The target is a UspA domain-containing protein from Halobacteria: MIVAAVGESDRSEQVVAEADALADAFDEETHVVHVLSPMEARKIEQNATESSTMELDDDPDDGEGAAQKIAAAATVGSGATPVGLVGKASERIIAYADEHDARYVVVGKRKRSPTGKAVFGSVTQSVLLNADQPVLSVM

The starting antibody Fv, numbered sequentially along each chain: VH: QVQLVQSGAEVKKPGASVKVSCKAFGYTSTNDAMHWVRQAPGQGLEWVGWILIKSSYTRYAQKFQGRVTMTRDTSISTAYMELSRLRSDDTAVYYCARSNDYSYTRLYSWGQGTMVTVSS VL: DIQMTQSPSSVSASVGDRVTIACQASQYIHSLLNWYQQRPGKAPQLLIYKASNLQSGVPSRFSGSGSGTDFTLTINSLQPEDFATYYCQQYKDQPLTFGGGTKLEIK

A model of the two together, with the target as the first chain:
Amino acid sequence: MIVAAVGESDRSEQVVAEADALADAFDEETHVVHVLSPMEARKIEQNATESSTMELDDDPDDGEGAAQKIAAAATVGSGATPVGLVGKASERIIAYADEHDARYVVVGKRKRSPTGKAVFGSVTQSVLLNADQPVLSVM
Amino acid sequence: QVQLVQSGAEVKKPGASVKVSCKAFGYTSTNDAMHWVRQAPGQGLEWVGWILIKSSYTRYAQKFQGRVTMTRDTSISTAYMELSRLRSDDTAVYYCARSNDYSYTRLYSWGQGTMVTVSS
Amino acid sequence: DIQMTQSPSSVSASVGDRVTIACQASQYIHSLLNWYQQRPGKAPQLLIYKASNLQSGVPSRFSGSGSGTDFTLTINSLQPEDFATYYCQQYKDQPLTFGGGTKLEIK
């Protein structure tokens, strides 16, 4: 399978599109992964507990559910599998890819700096350095 | 080993709404997807949409957009599909079907179906 | 939406026969296709996933083949319990779409 590591930002659609292209080429499936920090997850879980008496079942119950919702929005009607994780993003992405024997990990790049130089985010840079699988970086 | 038990048959008038429940028994994971698929009498299968149990994220077939709402209550392992502004061509058996952690597109466990009859 | 066309719509066969059922997608779906069996009055059951992989507990007389747009379900040595309706289903894109079904009847 192919891992597409997505954030909430403007490159998620391109990351998923390239991951889907690889999955198609290898006759495999795409898993779209989003990771929330432990702090973000605790905040979401606390808000869910405090709001439960007025809540419709539209909202996620925990941080993994909220992360999955972000991943699902990035699929944009493809048959890709959305995955939500909680923890340090680079570590969870690499562990997920290892656990599922991913063929590729696809990540996005940060937009260019004011000087026009392409800059990798810390998550992308850590995945590039530490993943055992081939990593495709999408501009 | 997941067993899905749906609510009983319903008879409705045009313009009314129906809410079908689907309760999961046995091994249940909150990482699963619940799909809803309908079958009109003597007809084939039609995908209505899905809900991701963990996130409550939903996607509906365009045909049903604006008339269907899918929800779930994880505390009682139950998913719901509500279809509003019913018409006679909504008469069908409505199935819930569950995928697992490995693929959200393999409908490996199905409920027994709920017959919804819309009499004009 | 991806349209799935099954043929034939029905087939009559005898126990012990070999039966093939065709499914065609309106666009390339690679191998992202499942097959389901529906016995009369029952819910569908998954037979084959990803065009050619047998679901756990499915007899080896069932096989699937194809990729791209053209797919085949084959039943070797038909048994009495195999008289049912068969559906293909694509999962390349949402909405998930099914073929019109092929009813397999006893001759």

Every structure and every effect on binding described here is computed rather than measured.

Trial 1. Would heavy S55D with light S31R hurt how this antibody sticks to the target?

Prediction: Yes, it should hurt. Heavy S55 nestles against target G65, Q68 and K69 and hydrogen-bonds to Q68, while light S31 hydrogen-bonds to target D27. Larger, charged residues may fit these sites poorly, but the variant cannot be placed reliably, so its contacts are unknown. The start remains the running best.

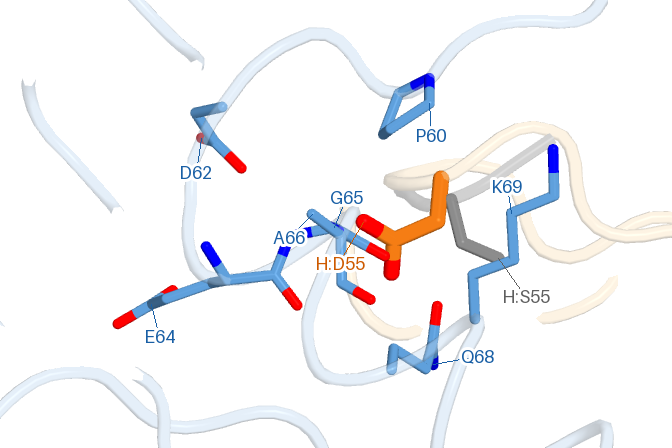
Heavy S55D is overlaid on the earlier pose near target G65, Q68 and K69, with the old side chain gray, the new one orange and the target's residues blue. The close-ups each come from a single predicted structure, whose polar contacts are dashed; only those that persist from model to model count as bonds in the text.

Trial 2. What's the binding outcome of heavy S56G with light H30R?

Prediction: A large improvement. Light H30 only rests on target D24. Arginine adds a salt bridge there, packs against target A23 and hydrogen-bonds to the backbone of target D20 and E28, so its reach and charge seem to suit this acidic patch. Heavy G56 gives up the serine's bonds to the backbone of target D58 and D59, while heavy framework residues R72 and T74 pick up contact with D59. Either swap could contribute, and both carry forward.

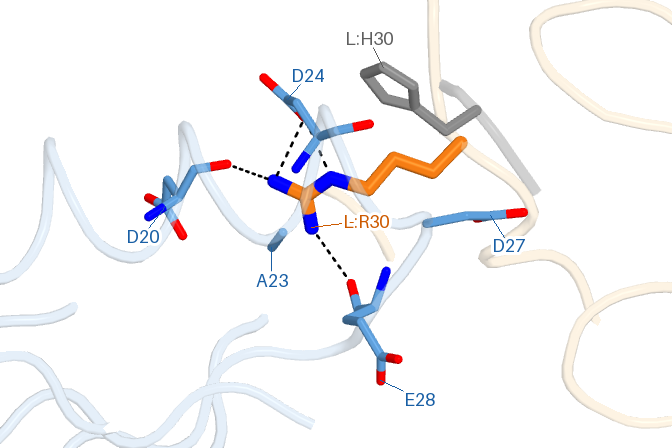
Light H30R is shown with target D20, A23, D24 and E28.

Trial 3. By your best estimate, do heavy Y57Q and Y102T strengthen, weaken or preserve binding?

Prediction: They weaken it. Heavy Y57 lies against K69 and A72 on a target helix, and glutamine keeps only A72. Heavy Y102 leans on target H100, whereas threonine merely grazes target E29 and H31. The loss of broad aromatic surfaces is a plausible cause.

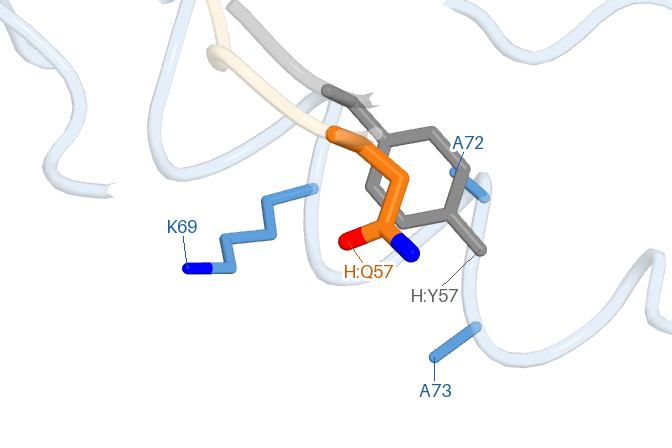
Heavy Y57Q is shown beside target K69, A72 and A73.

Trial 4. Can you tell me what heavy K54G with light R30H does to affinity?

Prediction: It lowers it sharply. Heavy K54 forms a salt bridge with target E64, as light R30 does with target D24. Glycine has no side chain and histidine is mostly neutral, so both charge pairings are presumably lost, though no dependable pose emerges to confirm it.

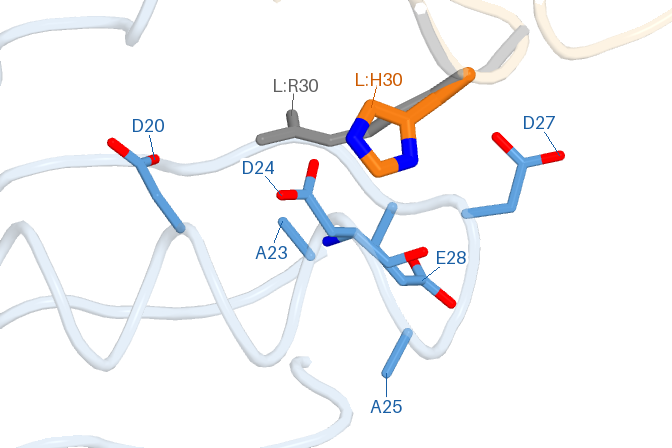
Light R30H is overlaid on the earlier pose near target D20, D24 and E28.

Trial 5. Would heavy Y57M with light S31K hurt binding?

Prediction: Yes, badly. Methionine keeps the tyrosine's packing on target K69 and A72, but light K31 only brushes target D27, where serine makes hydrogen bonds. Light R30 and K50 also lose bonds to the target backbone at E28 and D27, respectively. This suggests that a close fit to the loop matters more than an added opposite charge, although the heavy swap may share the blame.

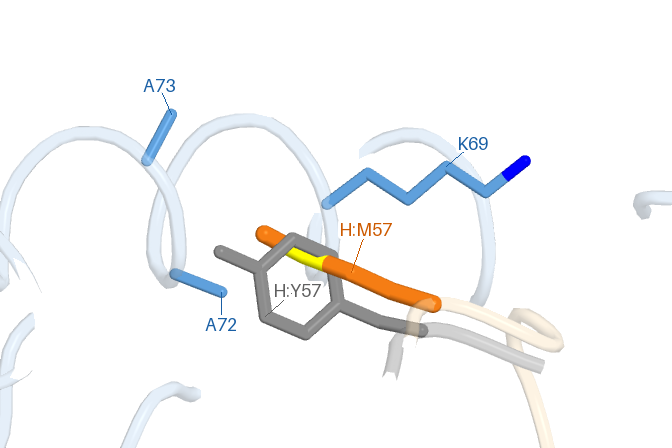
Heavy Y57M is shown with target K69, A72 and A73.

Trial 6. What's the outcome for binding of light Y91R and D93G?

Prediction: A reduction. Light Y91 both packs against and hydrogen-bonds to target E29, and arginine substitutes a salt bridge. Light G93 loses the aspartate's faint contact with target G77, S78 and G79. The salt bridge may not make up for the ring, or glycine may loosen CDR-L3.

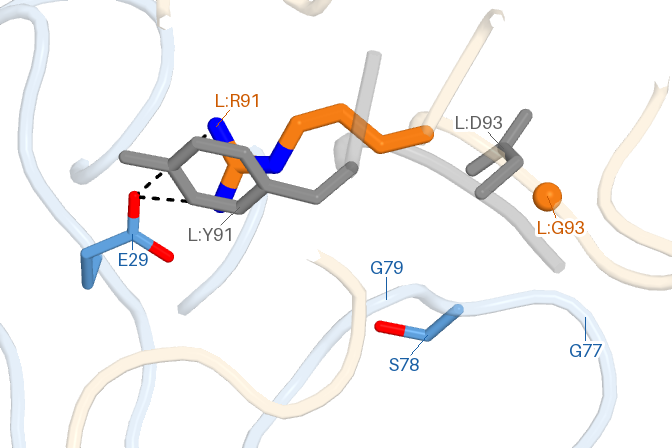
Light Y91R and D93G are shown with target E29, G77, S78 and G79.

Trial 7. Would you estimate that heavy K54S with light Y91R strengthens, weakens or preserves binding?

Prediction: It weakens it greatly. The swaps remove the lysine paired with target E64 and the ring resting on target E29, and the resulting pose is too uncertain to read. Light Y91R does less harm with its partner in trial 6, which hints that losing heavy K54 is costly.

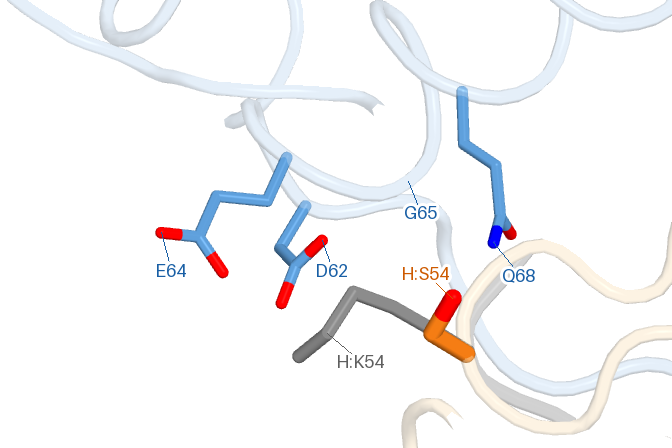
Heavy K54S is overlaid on the earlier pose near target D62, E64 and G65.

Trial 8. What do heavy R59T and light S31N do to affinity?

Prediction: They lower it substantially. Heavy R59 hydrogen-bonds to target T75 and the backbone of target A72, while the shorter threonine makes no lasting contact. Light N31 still touches target D27 and bonds to its backbone, but in a different pattern from serine. Either change could explain the drop.

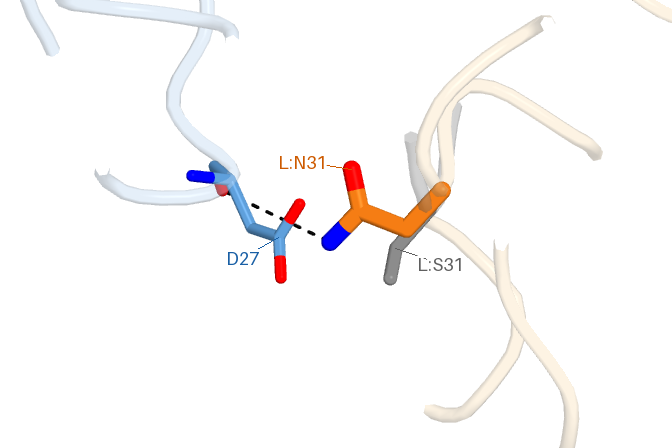
Light S31N is shown beside target D27.

Trial 9. Would heavy T105N and R106T hurt the antibody's hold on the target?

Prediction: No, they should help, actually. Heavy T105 hardly reaches target G79, whereas asparagine packs against it and hydrogen-bonds to its backbone, a natural partner for an amide. Neither residue at heavy 106 makes steady contact. Nearby, heavy Y102 gains packing on target H31 and a backbone hydrogen bond to target T81, though heavy Y104 loses its bond to target Q68. CDR-H3 appears to settle better with the pair, and both swaps join the running best.

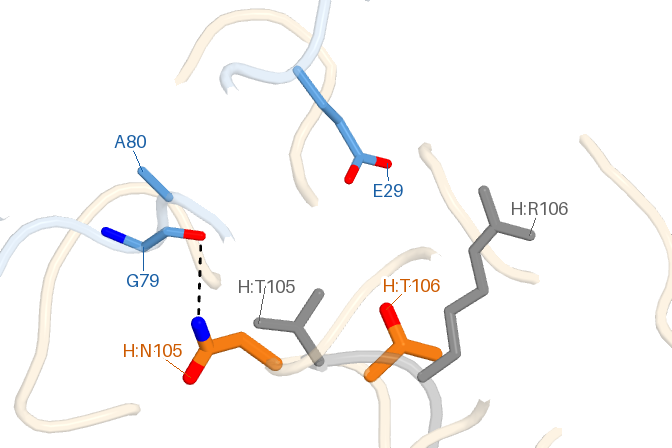
Heavy T105N and R106T are shown with target E29, G79 and A80.

Trial 10. What's the binding outcome of light S31G and Y91Q?

Prediction: A large reduction. Light S31 and Y91 hydrogen-bond to target D27 and E29, respectively, and their replacements only skim those residues. Light K50 gains a salt bridge with target E29, but that apparently cannot offset the lost bonds and ring packing.

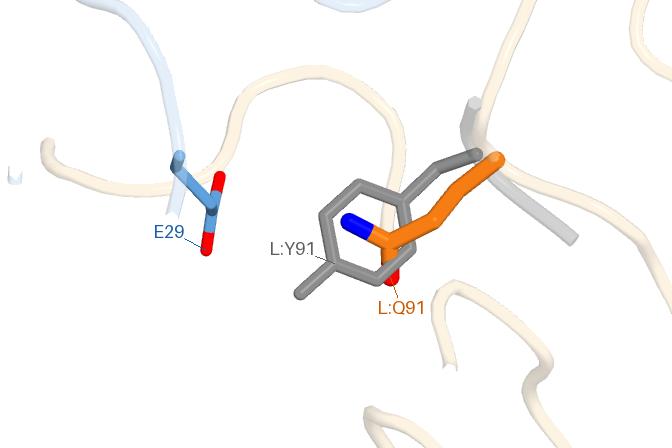
Light Y91Q is shown beside target E29.

Trial 11. In your estimate, do heavy S103H and light K92L strengthen, weaken or preserve binding?

Prediction: They weaken it. Histidine keeps the serine's hydrogen bond to target E29, and leucine keeps the lysine's backbone bond to target G79, so the direct contacts do not explain the result. Elsewhere, heavy L52 loses its packing on target P82 and heavy Y104 its backbone bond to target T81, perhaps reflecting a shift in fit.

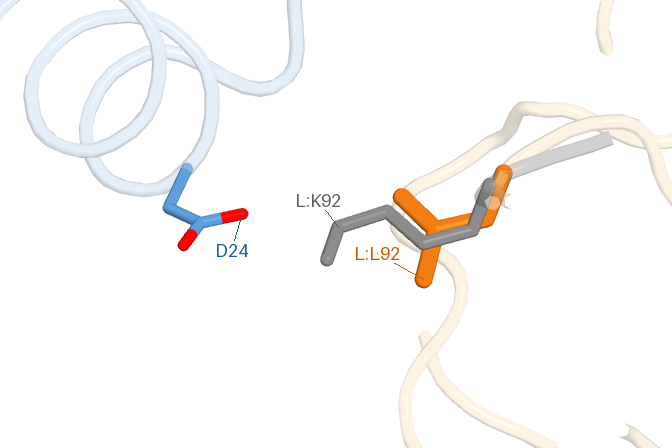
Light K92L is shown with target D24.

Trial 12. Can you tell me what heavy Y57V with light S31F does to affinity?

Prediction: It lowers it steeply. Valine retains the tyrosine's contact with target K69 but not A72. Phenylalanine lies against target D27 without the serine's hydrogen bonds. A nonpolar ring is probably a poor partner for that aspartate, and valine may be too short to cover the helix.

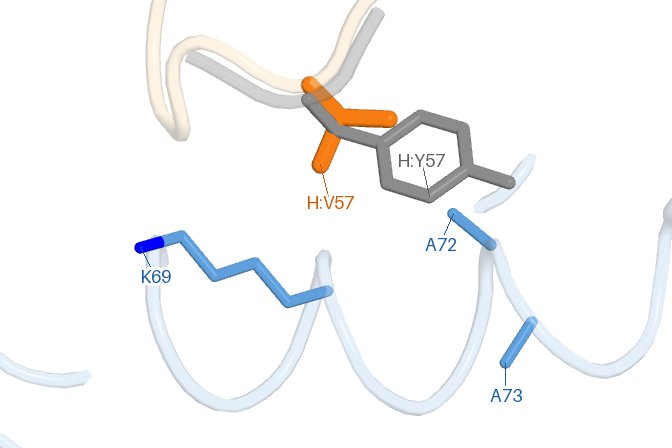
Heavy Y57V is shown beside target K69, A72 and A73.

Trial 13. Would heavy Y102H with light K92D hurt binding?

Prediction: Yes, severely. Heavy Y102 packs among target M1, H31 and H100, and its backbone bonds to target H31 and T81. The smaller, more polar histidine makes only glancing contact, which may unseat the loop. Light D92 preserves the backbone bond to target G79, but its negative charge could also be unwelcome on so acidic a surface.

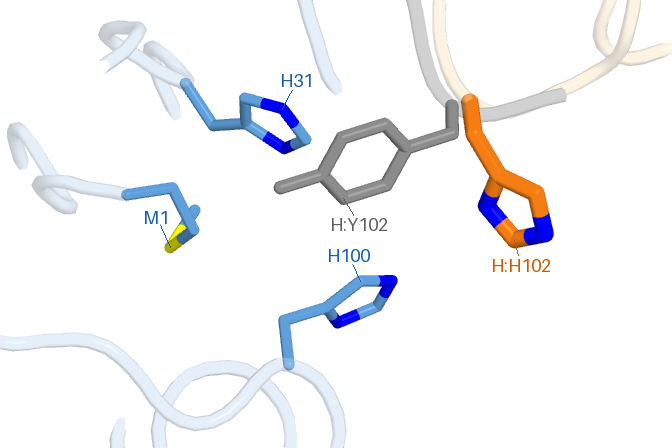
Heavy Y102H is shown with target M1, H31 and H100.

Trial 14. What's the binding outcome of heavy K54G with light R30H, now that the running best carries heavy N105 and T106?

Prediction: A large reduction, as in trial 4. Here light R30 forms salt bridges with target D20 and D24, and heavy K54 with target E64. The variant again has no trustworthy placement, suggesting that the revised CDR-H3 cannot stand in for these charge pairs.

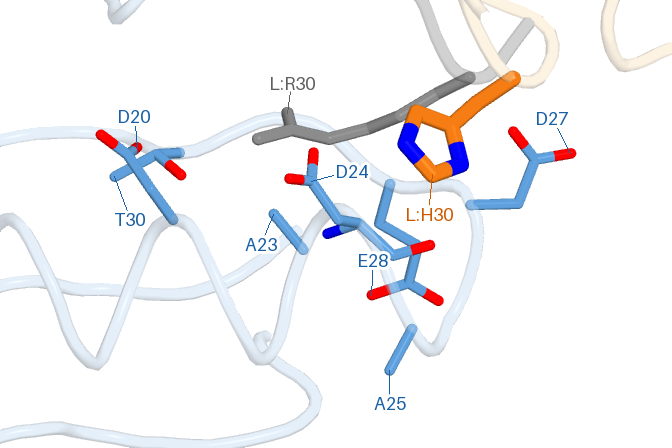
Light R30H is shown with target D20, A23, D24 and E28.

Trial 15. Do you estimate that heavy Y57F and Y102F strengthen, weaken or preserve binding?

Prediction: They roughly preserve it. Heavy F102 reproduces the tyrosine's packing on target M1, H31 and H100, along with its backbone bonds. Heavy F57 stays on target A72, though it loses K69. The rings therefore seem to matter more than their hydroxyl groups. With no clear gain, the running best keeps both tyrosines.

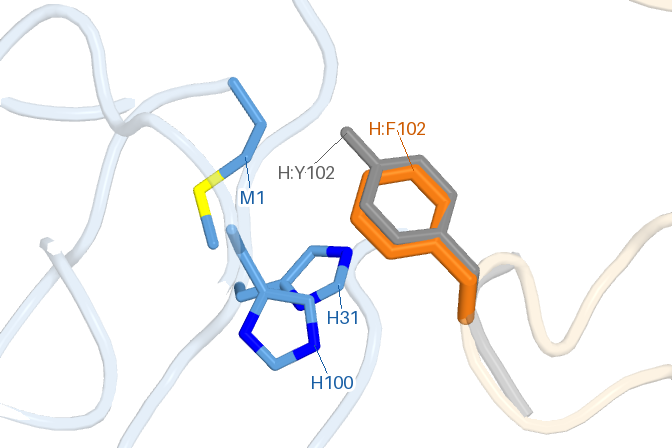
Heavy Y102F is shown among target M1, H31 and H100.

Trial 16. What do heavy R59T and light R30K do to affinity?

Prediction: They lower it. Light K30 remains positive but only packs on target D24, without the arginine's salt bridges or bonds to the target backbone. Arginine's branched tip can engage several oxygens at once, which may be what this site needs. Heavy R59T also removes a contact with target G77, so the cost cannot be pinned on one swap.

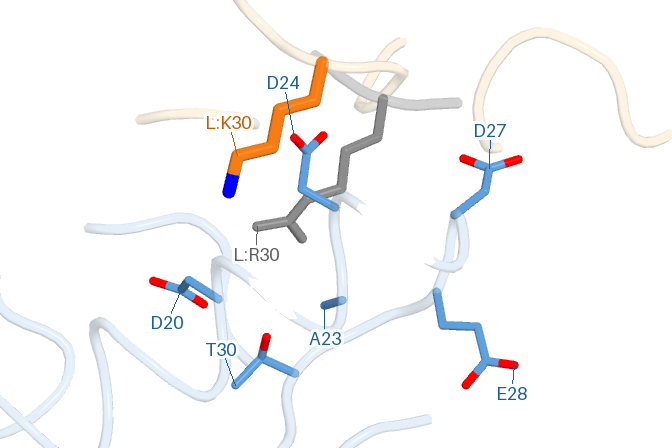
Light R30K is shown with target D20, D24 and E28.

Trial 17. Would heavy S55L and S103L hurt how the antibody sticks?

Prediction: Yes, a great deal. Heavy S55 sits close against the target helix and hydrogen-bonds to its Q68, while heavy S103 bonds to target E29. Leucine adds bulk and has no hydroxyl, so crowding or lost bonds are likely causes, though the variant yields no reliable pose to check.

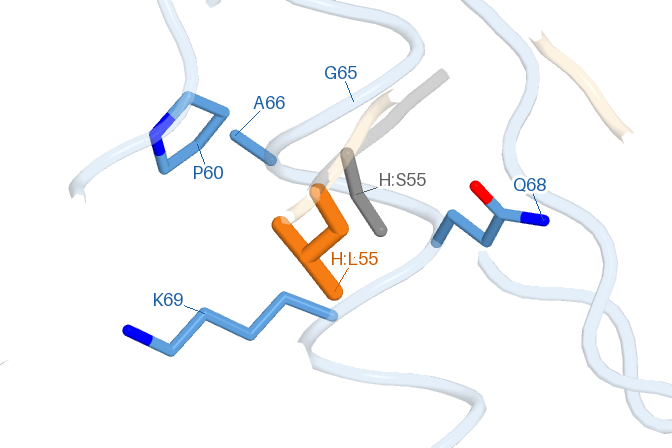
Heavy S55L is overlaid on the earlier pose near target G65, Q68 and K69.

The best design overall carries heavy S56G, T105N and R106T with light H30R. It is predicted to bind far better than the start, and its interface is modelled with confidence. Its sequence is: VH: QVQLVQSGAEVKKPGASVKVSCKAFGYTSTNDAMHWVRQAPGQGLEWVGWILIKSGYTRYAQKFQGRVTMTRDTSISTAYMELSRLRSDDTAVYYCARSNDYSYNTLYSWGQGTMVTVSS VL: DIQMTQSPSSVSASVGDRVTIACQASQYIRSLLNWYQQRPGKAPQLLIYKASNLQSGVPSRFSGSGSGTDFTLTINSLQPEDFATYYCQQYKDQPLTFGGGTKLEIK

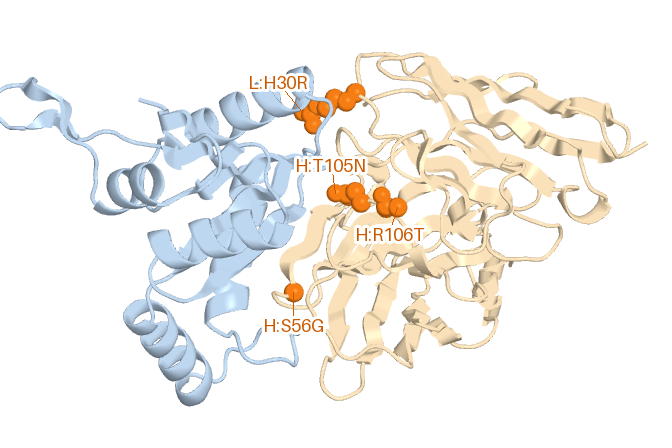
The whole final complex is shown with the target pale blue, the antibody pale orange and the side chains that differ from the start as orange spheres.

What does this target want from a binder?

The predictions favor well-placed positive charges facing its acidic helices: arginine at light 30 for target D20 and D24, and lysine at heavy 54 for target E64. They favor aromatic rings at heavy 57, against target A72, and at heavy 102, among target M1, H31 and H100, with tyrosine or phenylalanine serving at both. Tyrosine is also preferred at light 91, where it meets target E29.

At close polar contacts, they favor compact hydrogen-bonding side chains: serine at light 31 for target D27, at heavy 55 for target Q68 and at heavy 103 for target E29, and asparagine at heavy 105 for the backbone of target G79. Glycine at heavy 56 and threonine at heavy 106 accompany the predicted gains without steady contacts of their own.

The predictions argue against replacing those serines, trading the rings for smaller or flexible side chains, shortening heavy R59, or adding a positive charge simply because an acid is near, as at light 31 and 91. Because every trial changes two residues, each single-position preference remains an inference.